A lone arginine stands out in this site on the DNA transformation protein from Chelatococcus, a mostly helical surface that also offers four acidic residues, a histidine and a patch of nonpolar side chains. The binder is a nanobody (VHH).

Target sequence: MRDADDIAELFAPFRPVGIRRMFGGLGIYAEGKMFALAVDGEVYLKTDAAFAEALGHLGSRPFAYARKDGRVVTLSYWLLPDAAYDEPDMLADLSARALSIAGARP

Starting nanobody: EVQLVESGGGVVQPGGSLRLSCVASRITISNDIMAWYRQTPGNQRDWLATIFSRRVSFYADSVKGRFTVSRDNAKNTVYLQMNSLRPEDTALYYCRDADNGYWGQGTLVTVSS

Modelled complex:
């Protein structure tokens, strides 16, 4: 998978995105906010509890990585459903929700 | 007091159709992720369908192609159109506002000859 060019093409139905290298992958930005990340060829969207619940029904999962001490850290970013890669309206709708969440204060 | 109120349940023959409504009061649901579930006695609630604020929707395999979720934000309402009903669709049907964590009290659907 071509990283930055493929990601820009994927999100074109939503809006132009900024892409920056980050720890272990790529951060995906709009309006100065990171709403998605890409790691190992998989894209994850920023979630809150409601969005995660909805994505969980579709078989999505949170991004997780193991620390040096063996602990698993999970982030509030959940796997983009496979269907979204082929459905521009779905990709755009889910991305809009993720961006809205990323814009909310912690 | 915030309420989600389901309606439209009833008794229908196999192959029939029903349209459920979920009207919200004391909250605005237009930006919320809304969902439908159903429950039979002694079992957990089963997820059926979810609709996002921009109307993208997803369905459980058991109802895909037969059920359609929709929303009318002007009426603060979510619908579940149920077609080709089967006896196994008999259940108490619940509306959920995932963003605010609310459940309705449910509306009973009975599919029987």
């Amino acid at each position: 998978m071509r990283d930055a060019d493929d990601i820009a093409e994927l999100f074109a139905p939503f809006r132009p995105v900024g892409i920056r290298r980050m720890f272990g992958g790529l951060g995906i930005y709009a309006e100065g906010k990171m709403f998605a990340l890409a790691v190992d060829g998989e894209v994850y969207l920023k979630t809150d509890a409601a969005f995660a619940e909805a994505l969980g029904h579709l078989g999505s999962r949170p991004f997780a990585y193991a620390r040096k001490d063996g602990r698993v850290v999970t982030l509030s970013y959940w796997l983009l459903p496979d269907a979204a890669y082929d459905e521009p309206d779905m990709l755009a709708d889910l991305s809009a929700r993720a961006l809205s969440i990323a814009g909310a204060r912690p | 007091e915030v309420q989600l109120v389901e309606s439209g349940g009833g008794v229908v023959q196999p192959g029939g159709s029903l349209r459920l409504s979920c009207v919200a009061s004391r909250i605005t649901i237009s930006n919320d992720i809304m969902a439908w579930y159903r429950q039979t006695p002694g079992n957990q609630r089963d997820w059926l369908a979810t609709i996002f604020s921009r109307r993208v929707s997803f369905y459980a395999d058991s109802v895909k192609g037969r059920f359609t979720v929709s929303r009318d934000n002007a009426k603060n309402t979510v619908y579940l159109q149920m077609n080709s009903l089967r006896p196994e669709d008999t259940a108490l049907y619940y509306c959920r506002d995932a963003d605010n964590g609310y459940w309705g009290q449910g509306t009973l659907v009975t599919v029987s000859s």

All structures and outcomes here are computed, and none is confirmed by experiment. Numbering runs sequentially along each chain and follows no antibody scheme. Residues belong to the binder unless marked as the target's.

In the starting model, CDR2 lays F52, V56 and F58 against the nonpolar patch, while I33 in CDR1 rests on target A50, F51 and R97. CDR3 supplies two salt bridges, from R96 to target E53 and from D99 to target R97. The framework residues Y37 and W47 meet target H57. Each variant is built on and compared with the baseline, meaning the best design so far.

After the T50L and D99Y substitutions, does predicted binding to the target go down?

Prediction: Yes, it drops sharply, and the starting design remains the baseline. T50 in CDR2 only grazes target A54 and H57, whereas D99 pairs with target R97, close to the like charge of target D48. With both replaced, the nanobody cannot be placed reliably on the target. Losing the salt bridge is a plausible cause, but the two substitutions cannot be judged separately.

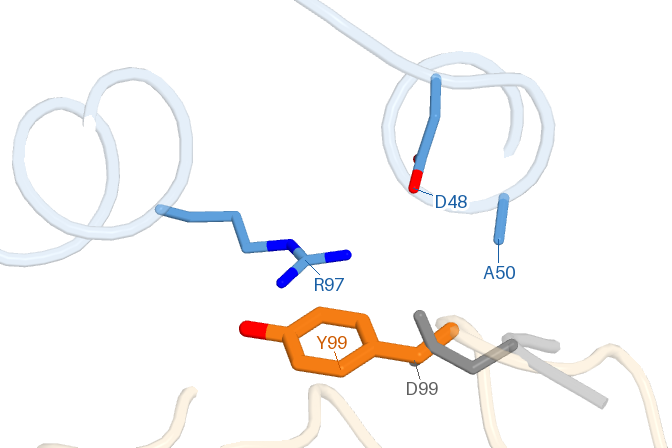
Close-up of D99Y, with the old side chain in gray, the new one in orange and target D48, A50 and R97 in blue. These views use one predicted model apiece and draw its polar contacts as dashes; some don't hold up in repeat predictions, and the text doesn't count them.

Does the D99S variant gain or lose predicted affinity compared with the baseline?

Prediction: It loses affinity, so D99 stays. Serine gives up the salt bridge and merely brushes target A50 and R97. N31 gains a backbone hydrogen bond to target R97 and I33 reaches target A54, but I33 and A98 leave target A50, and Y37 no longer rests against target H57. Removing a negative charge near target D48 apparently does not repay the lost ion pair.

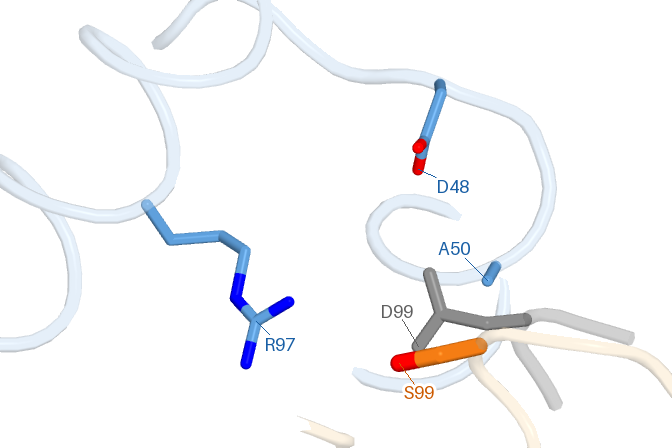
D99S is shown with target D48, A50 and R97.

If we introduce N100H, should we expect the binder to improve?

Prediction: Yes, improvement is expected, and N100H joins the baseline. Neither asparagine nor histidine at this CDR3 position keeps a lasting contact with the target, so the contacts do not explain the gain. An effect on the shape of the loop carrying R96 and D99 is one possibility.

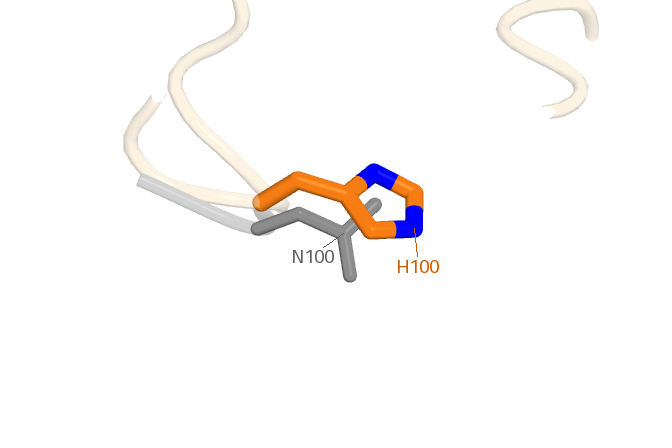
N100H is shown with no target residue close enough to draw.

After the F58T substitution, does modelled binding weaken?

Prediction: No, it stays about level, and the baseline is unchanged. Threonine at this CDR2 position leans on target L58 as phenylalanine does, which suggests that the contact needs no aromatic ring. Elsewhere, I33 gains contact with target A54, V56 reaches target D89, and R54 adds a backbone hydrogen bond to target D93. R96, however, loses its close packing against target E53.

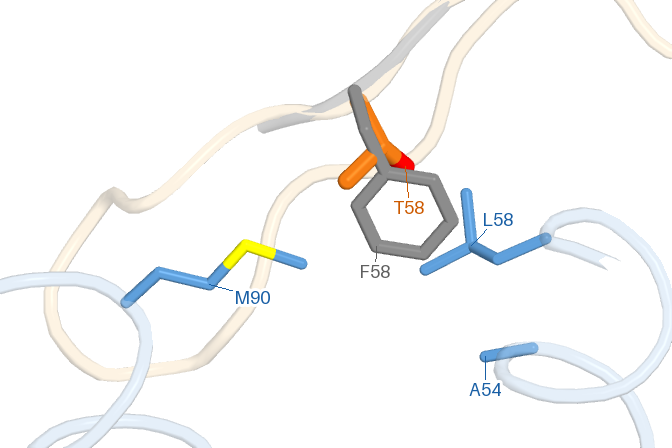
F58T appears beside target A54, L58 and M90.

Does the R96F variant gain or lose computed affinity for the target?

Prediction: It loses a great deal and is set aside. In the baseline, R96 lies against target E53 and forms a salt bridge with it. With phenylalanine there, no dependable bound arrangement emerges. The ring offers the carboxylate neither a positive charge nor a hydrogen bond donor, which probably accounts for the loss.

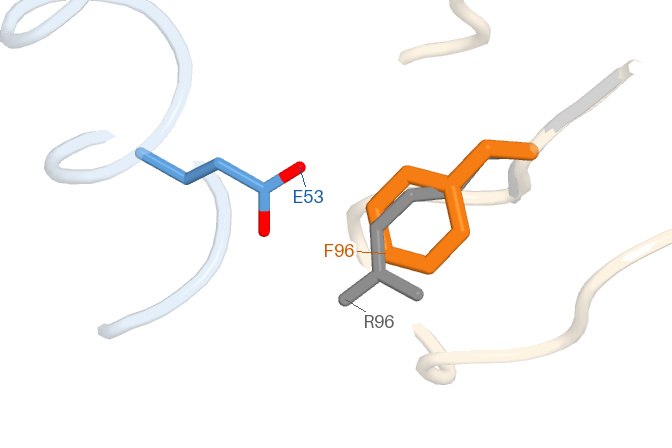
R96F is shown near target E53, with the variant laid onto the earlier design's pose.

If we introduce F58V, should we expect a better binder?

Prediction: Yes, a gain is expected, and F58V is carried forward alongside N100H. Valine keeps the contact with target L58. As with threonine, I33 meets target A54, V56 meets target D89, and R54 makes a backbone hydrogen bond to target D93. A smaller side chain may let CDR2 settle closer. Since threonine brings the same new contacts without the benefit, valine's advantage may lie in presenting a wholly nonpolar surface to the leucine.

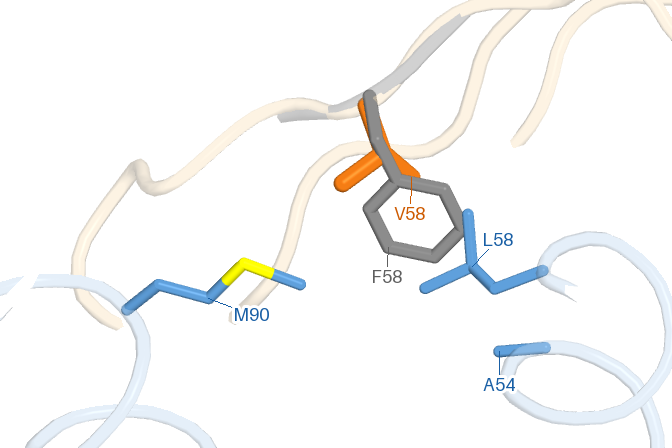
F58V appears beside target A54, L58 and M90.

After the R54T substitution, does predicted binding fall?

Prediction: Yes, it falls, and R54 is retained. This CDR2 arginine lies along target D93 and A96 and makes a backbone hydrogen bond to the aspartate. Threonine still touches and hydrogen bonds to target D93, but does not reach target A96. V56 also loses its backbone hydrogen bond to target D93. That looser hold on the helix seems to outweigh a new backbone hydrogen bond between N31 and target R97.

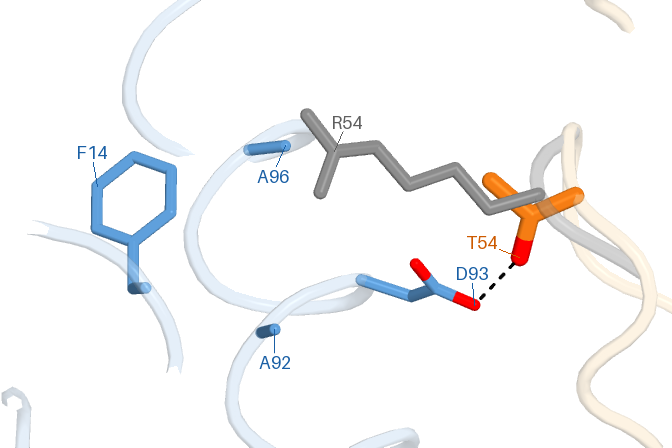
R54T is drawn with target F14, A92, D93 and A96.

Compared with the baseline, does V56F gain or lose modelled affinity?

Prediction: It loses affinity and is not kept. Valine fits against target D89, M90 and D93. Phenylalanine preserves the last two contacts and the backbone hydrogen bond to target D93, but loses touch with target D89. A large nonpolar ring is probably a poor match for a spot flanked by two aspartates.

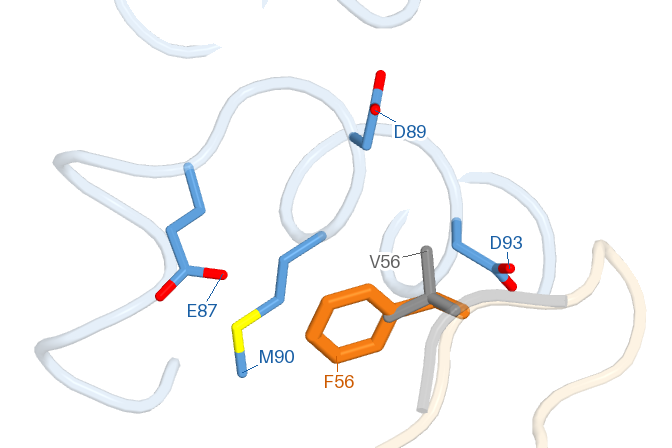
V56F is shown among target E87, D89, M90 and D93.

If we make the F52Y substitution, should we expect an improvement?

Prediction: No, expect a steep decline, so the baseline keeps F52. Its ring nestles against target F51, A54 and L94, all nonpolar. Tyrosine adds only a hydroxyl, yet the variant has no convincing placement on the target. The likely reason is that the hydroxyl crowds this patch or would be buried without a hydrogen bonding partner.

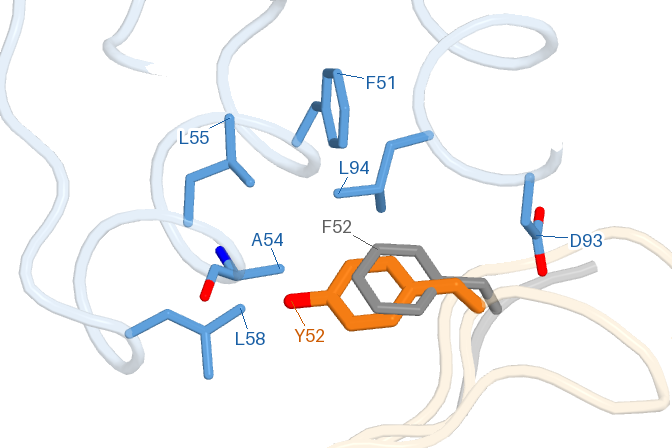
F52Y is shown with target F51, A54, L55, L58, D93 and L94, with the variant laid onto the earlier design's pose.

After the D99L substitution, does computed binding go down?

Prediction: Yes, by a wide margin, and the variant is dropped. Leucine resembles aspartate in shape but cannot form its salt bridge with target R97, and the modelled complex becomes too uncertain to read. Together with the serine result, this suggests that the charge matters and that a greasy side chain is especially unwelcome between target D48 and R97.

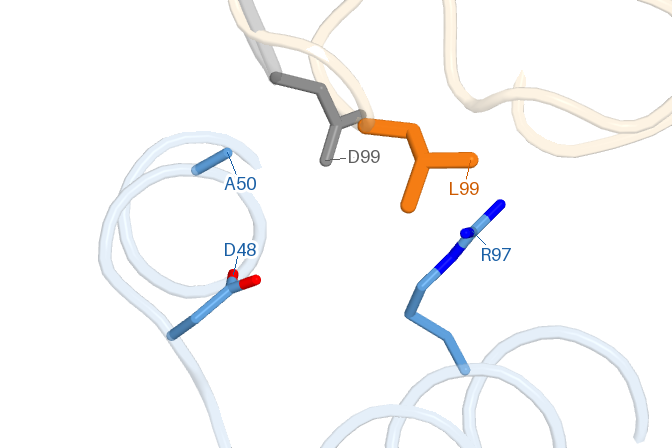
D99L is drawn with target D48, A50 and R97.

Does the R96Y variant gain or lose predicted affinity?

Prediction: It loses affinity, so R96 remains. Tyrosine lies against target E53 and hydrogen bonds to it, replacing the salt bridge. Meanwhile Y37 loses its own hydrogen bond to that glutamate, and I33 parts from target A50. The hydroxyl may explain why tyrosine supports a defined complex where phenylalanine does not, but a neutral donor appears to be an incomplete substitute for arginine.

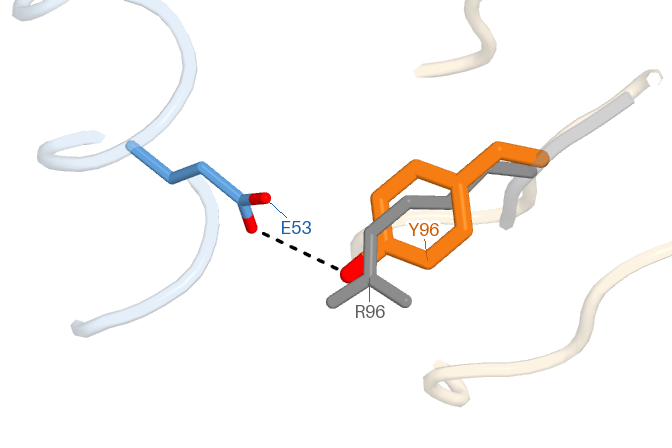
R96Y appears next to target E53.

If we introduce F52L, should we expect the design to improve?

Prediction: No, expect no meaningful change, and the baseline stands. Leucine holds on to target F51 and L94 but not target A54. R54 releases target D93 and A96, while S53 moves against that aspartate and hydrogen bonds to it, and N31 gains a backbone hydrogen bond to target R97. Set beside the tyrosine result, this suggests that nonpolar character matters more than aromaticity at position 52.

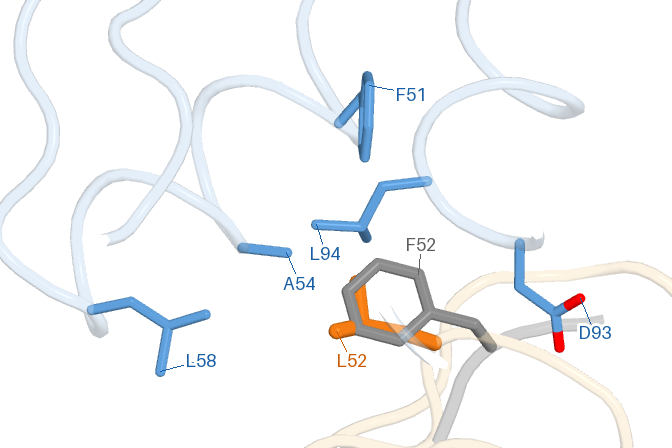
F52L is shown among target F51, A54, L58, D93 and L94.

After the D99E substitution, does modelled binding decrease?

Prediction: Yes, it decreases, and aspartate is kept. Glutamate preserves both the salt bridge to target R97 and the proximity to target D48. The differences lie elsewhere: R54 loses its contacts with target D93 and A96, while S53 and the N31 backbone gain hydrogen bonds to target D93 and R97, respectively. Similar shifts carry no clear cost with F52L, so the contacts do not fully explain the decline. Side chain length seems to matter here as well as charge.

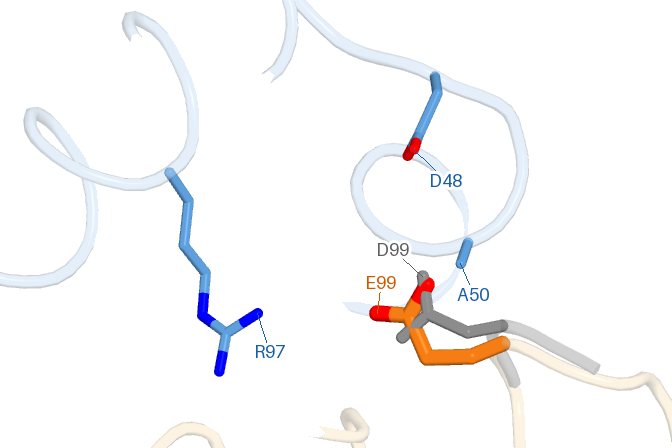
D99E is shown with target D48, A50 and R97.

Does the variant combining V56K and V58N gain or lose computed affinity?

Prediction: It loses heavily, and neither substitution is adopted. In the baseline, V56 touches target D89, M90 and D93, and V58 covers target L58. The double variant yields no trustworthy complex. Lysine might be too long despite the nearby acids, or asparagine too polar for the leucine, but this variant cannot distinguish the two.

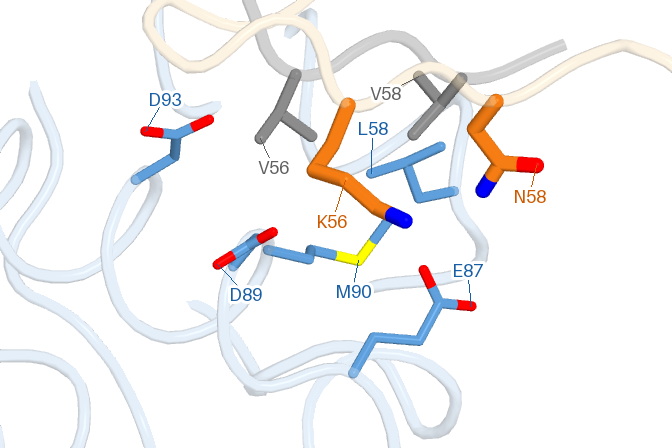
V56K and V58N are drawn with target L58, E87, D89, M90 and D93.

If we introduce A98M, should we expect tighter binding?

Prediction: No, expect a decline, so A98 stays. The small CDR3 alanine sits against target A50, whereas methionine extends to target E53 and A54. Y37 loses its hydrogen bond to target E53, and I33 its contact with target A50. The longer side chain appears to make its contacts at the expense of its neighbours.

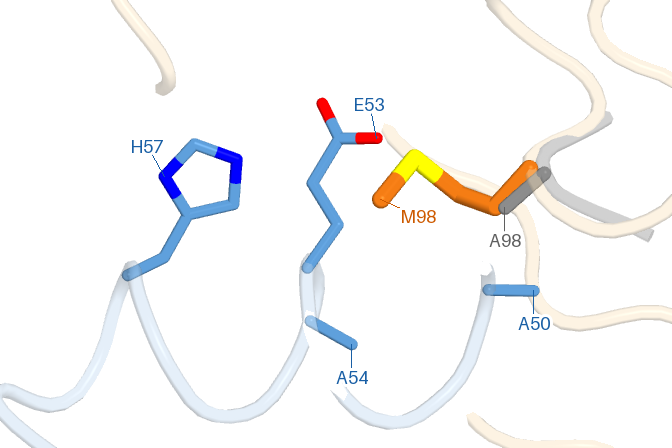
A98M appears with target A50, E53, A54 and H57.

After the R55N and V56N substitutions, does predicted binding go down?

Prediction: No, it goes up instead, and both enter the baseline. Position 55 only skims target D93, before and after. N56 keeps valine's contacts with target D89, M90 and D93, including the backbone hydrogen bond, and adds hydrogen bonds to target D93 and the backbone of target D89. F52 gains target M90, while I33 leaves target A50 and R54 leaves target A96. A compact amide plausibly suits this acidic edge, although neither substitution is tested alone, so the credit belongs to the pair.

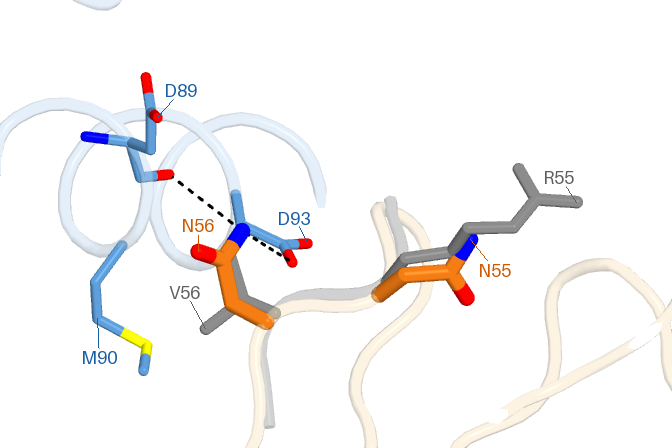
R55N and V56N are shown with target D89, M90 and D93.

Does the S57F variant gain or lose modelled affinity relative to the baseline?

Prediction: It suffers a large loss, and S57 is retained. This CDR2 serine lightly touches target M90, while phenylalanine finds no stable partner. Around it, F52 shifts from target M90 toward target L55 and L58, and R54 loses its hold on target D93, where S53 gains a hydrogen bond. The bulky ring may therefore act indirectly, by displacing the loop.

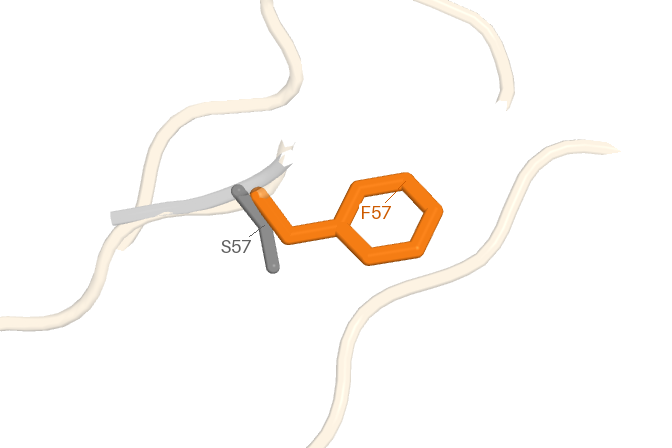
S57F is shown with no target residue near enough to draw.

The best design overall carries R55N, V56N, F58V and N100H. It is predicted to bind far better than the starting nanobody, and its interface is modelled with confidence.

Final nanobody: EVQLVESGGGVVQPGGSLRLSCVASRITISNDIMAWYRQTPGNQRDWLATIFSRNNSVYADSVKGRFTVSRDNAKNTVYLQMNSLRPEDTALYYCRDADHGYWGQGTLVTVSS

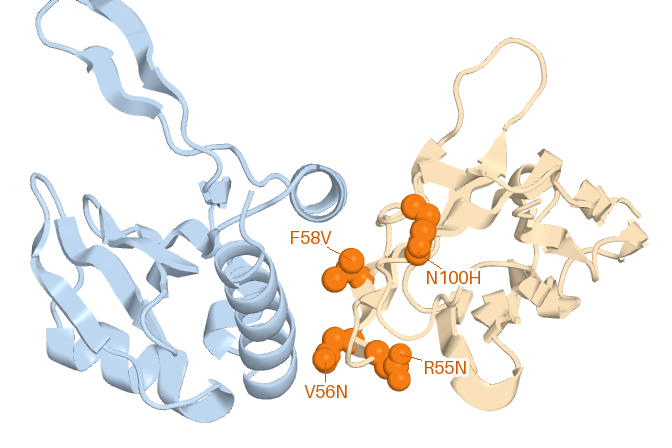
The whole final complex is shown with the target in pale blue, the binder in pale orange and the side chains that differ from the start as orange spheres.

Against this target, the predictions favor a nonpolar centre bordered by well-matched polar contacts. At the centre, position 52 needs a hydrophobic side chain, phenylalanine or leucine, against target F51 and L94, and position 58 does best with a compact valine against target L58. In CDR3, the preferred charges are arginine at 96 for target E53 and aspartate specifically at 99 for target R97, with a small alanine at 98. Histidine at 100 is favored for reasons the contacts do not reveal.

Along target D89 and D93, the predictions favor R54 followed by the asparagine pair at 55 and 56, with N56 supplying hydrogen bonds. I33, Y37 and W47 complete the modelled interface, though no alternatives are tested there. The changes to avoid are removing either salt bridge, lengthening the acid at 99, adding a hydroxyl to the ring at 52, shortening 54 to threonine, and placing bulky side chains at 56, 57 or 98.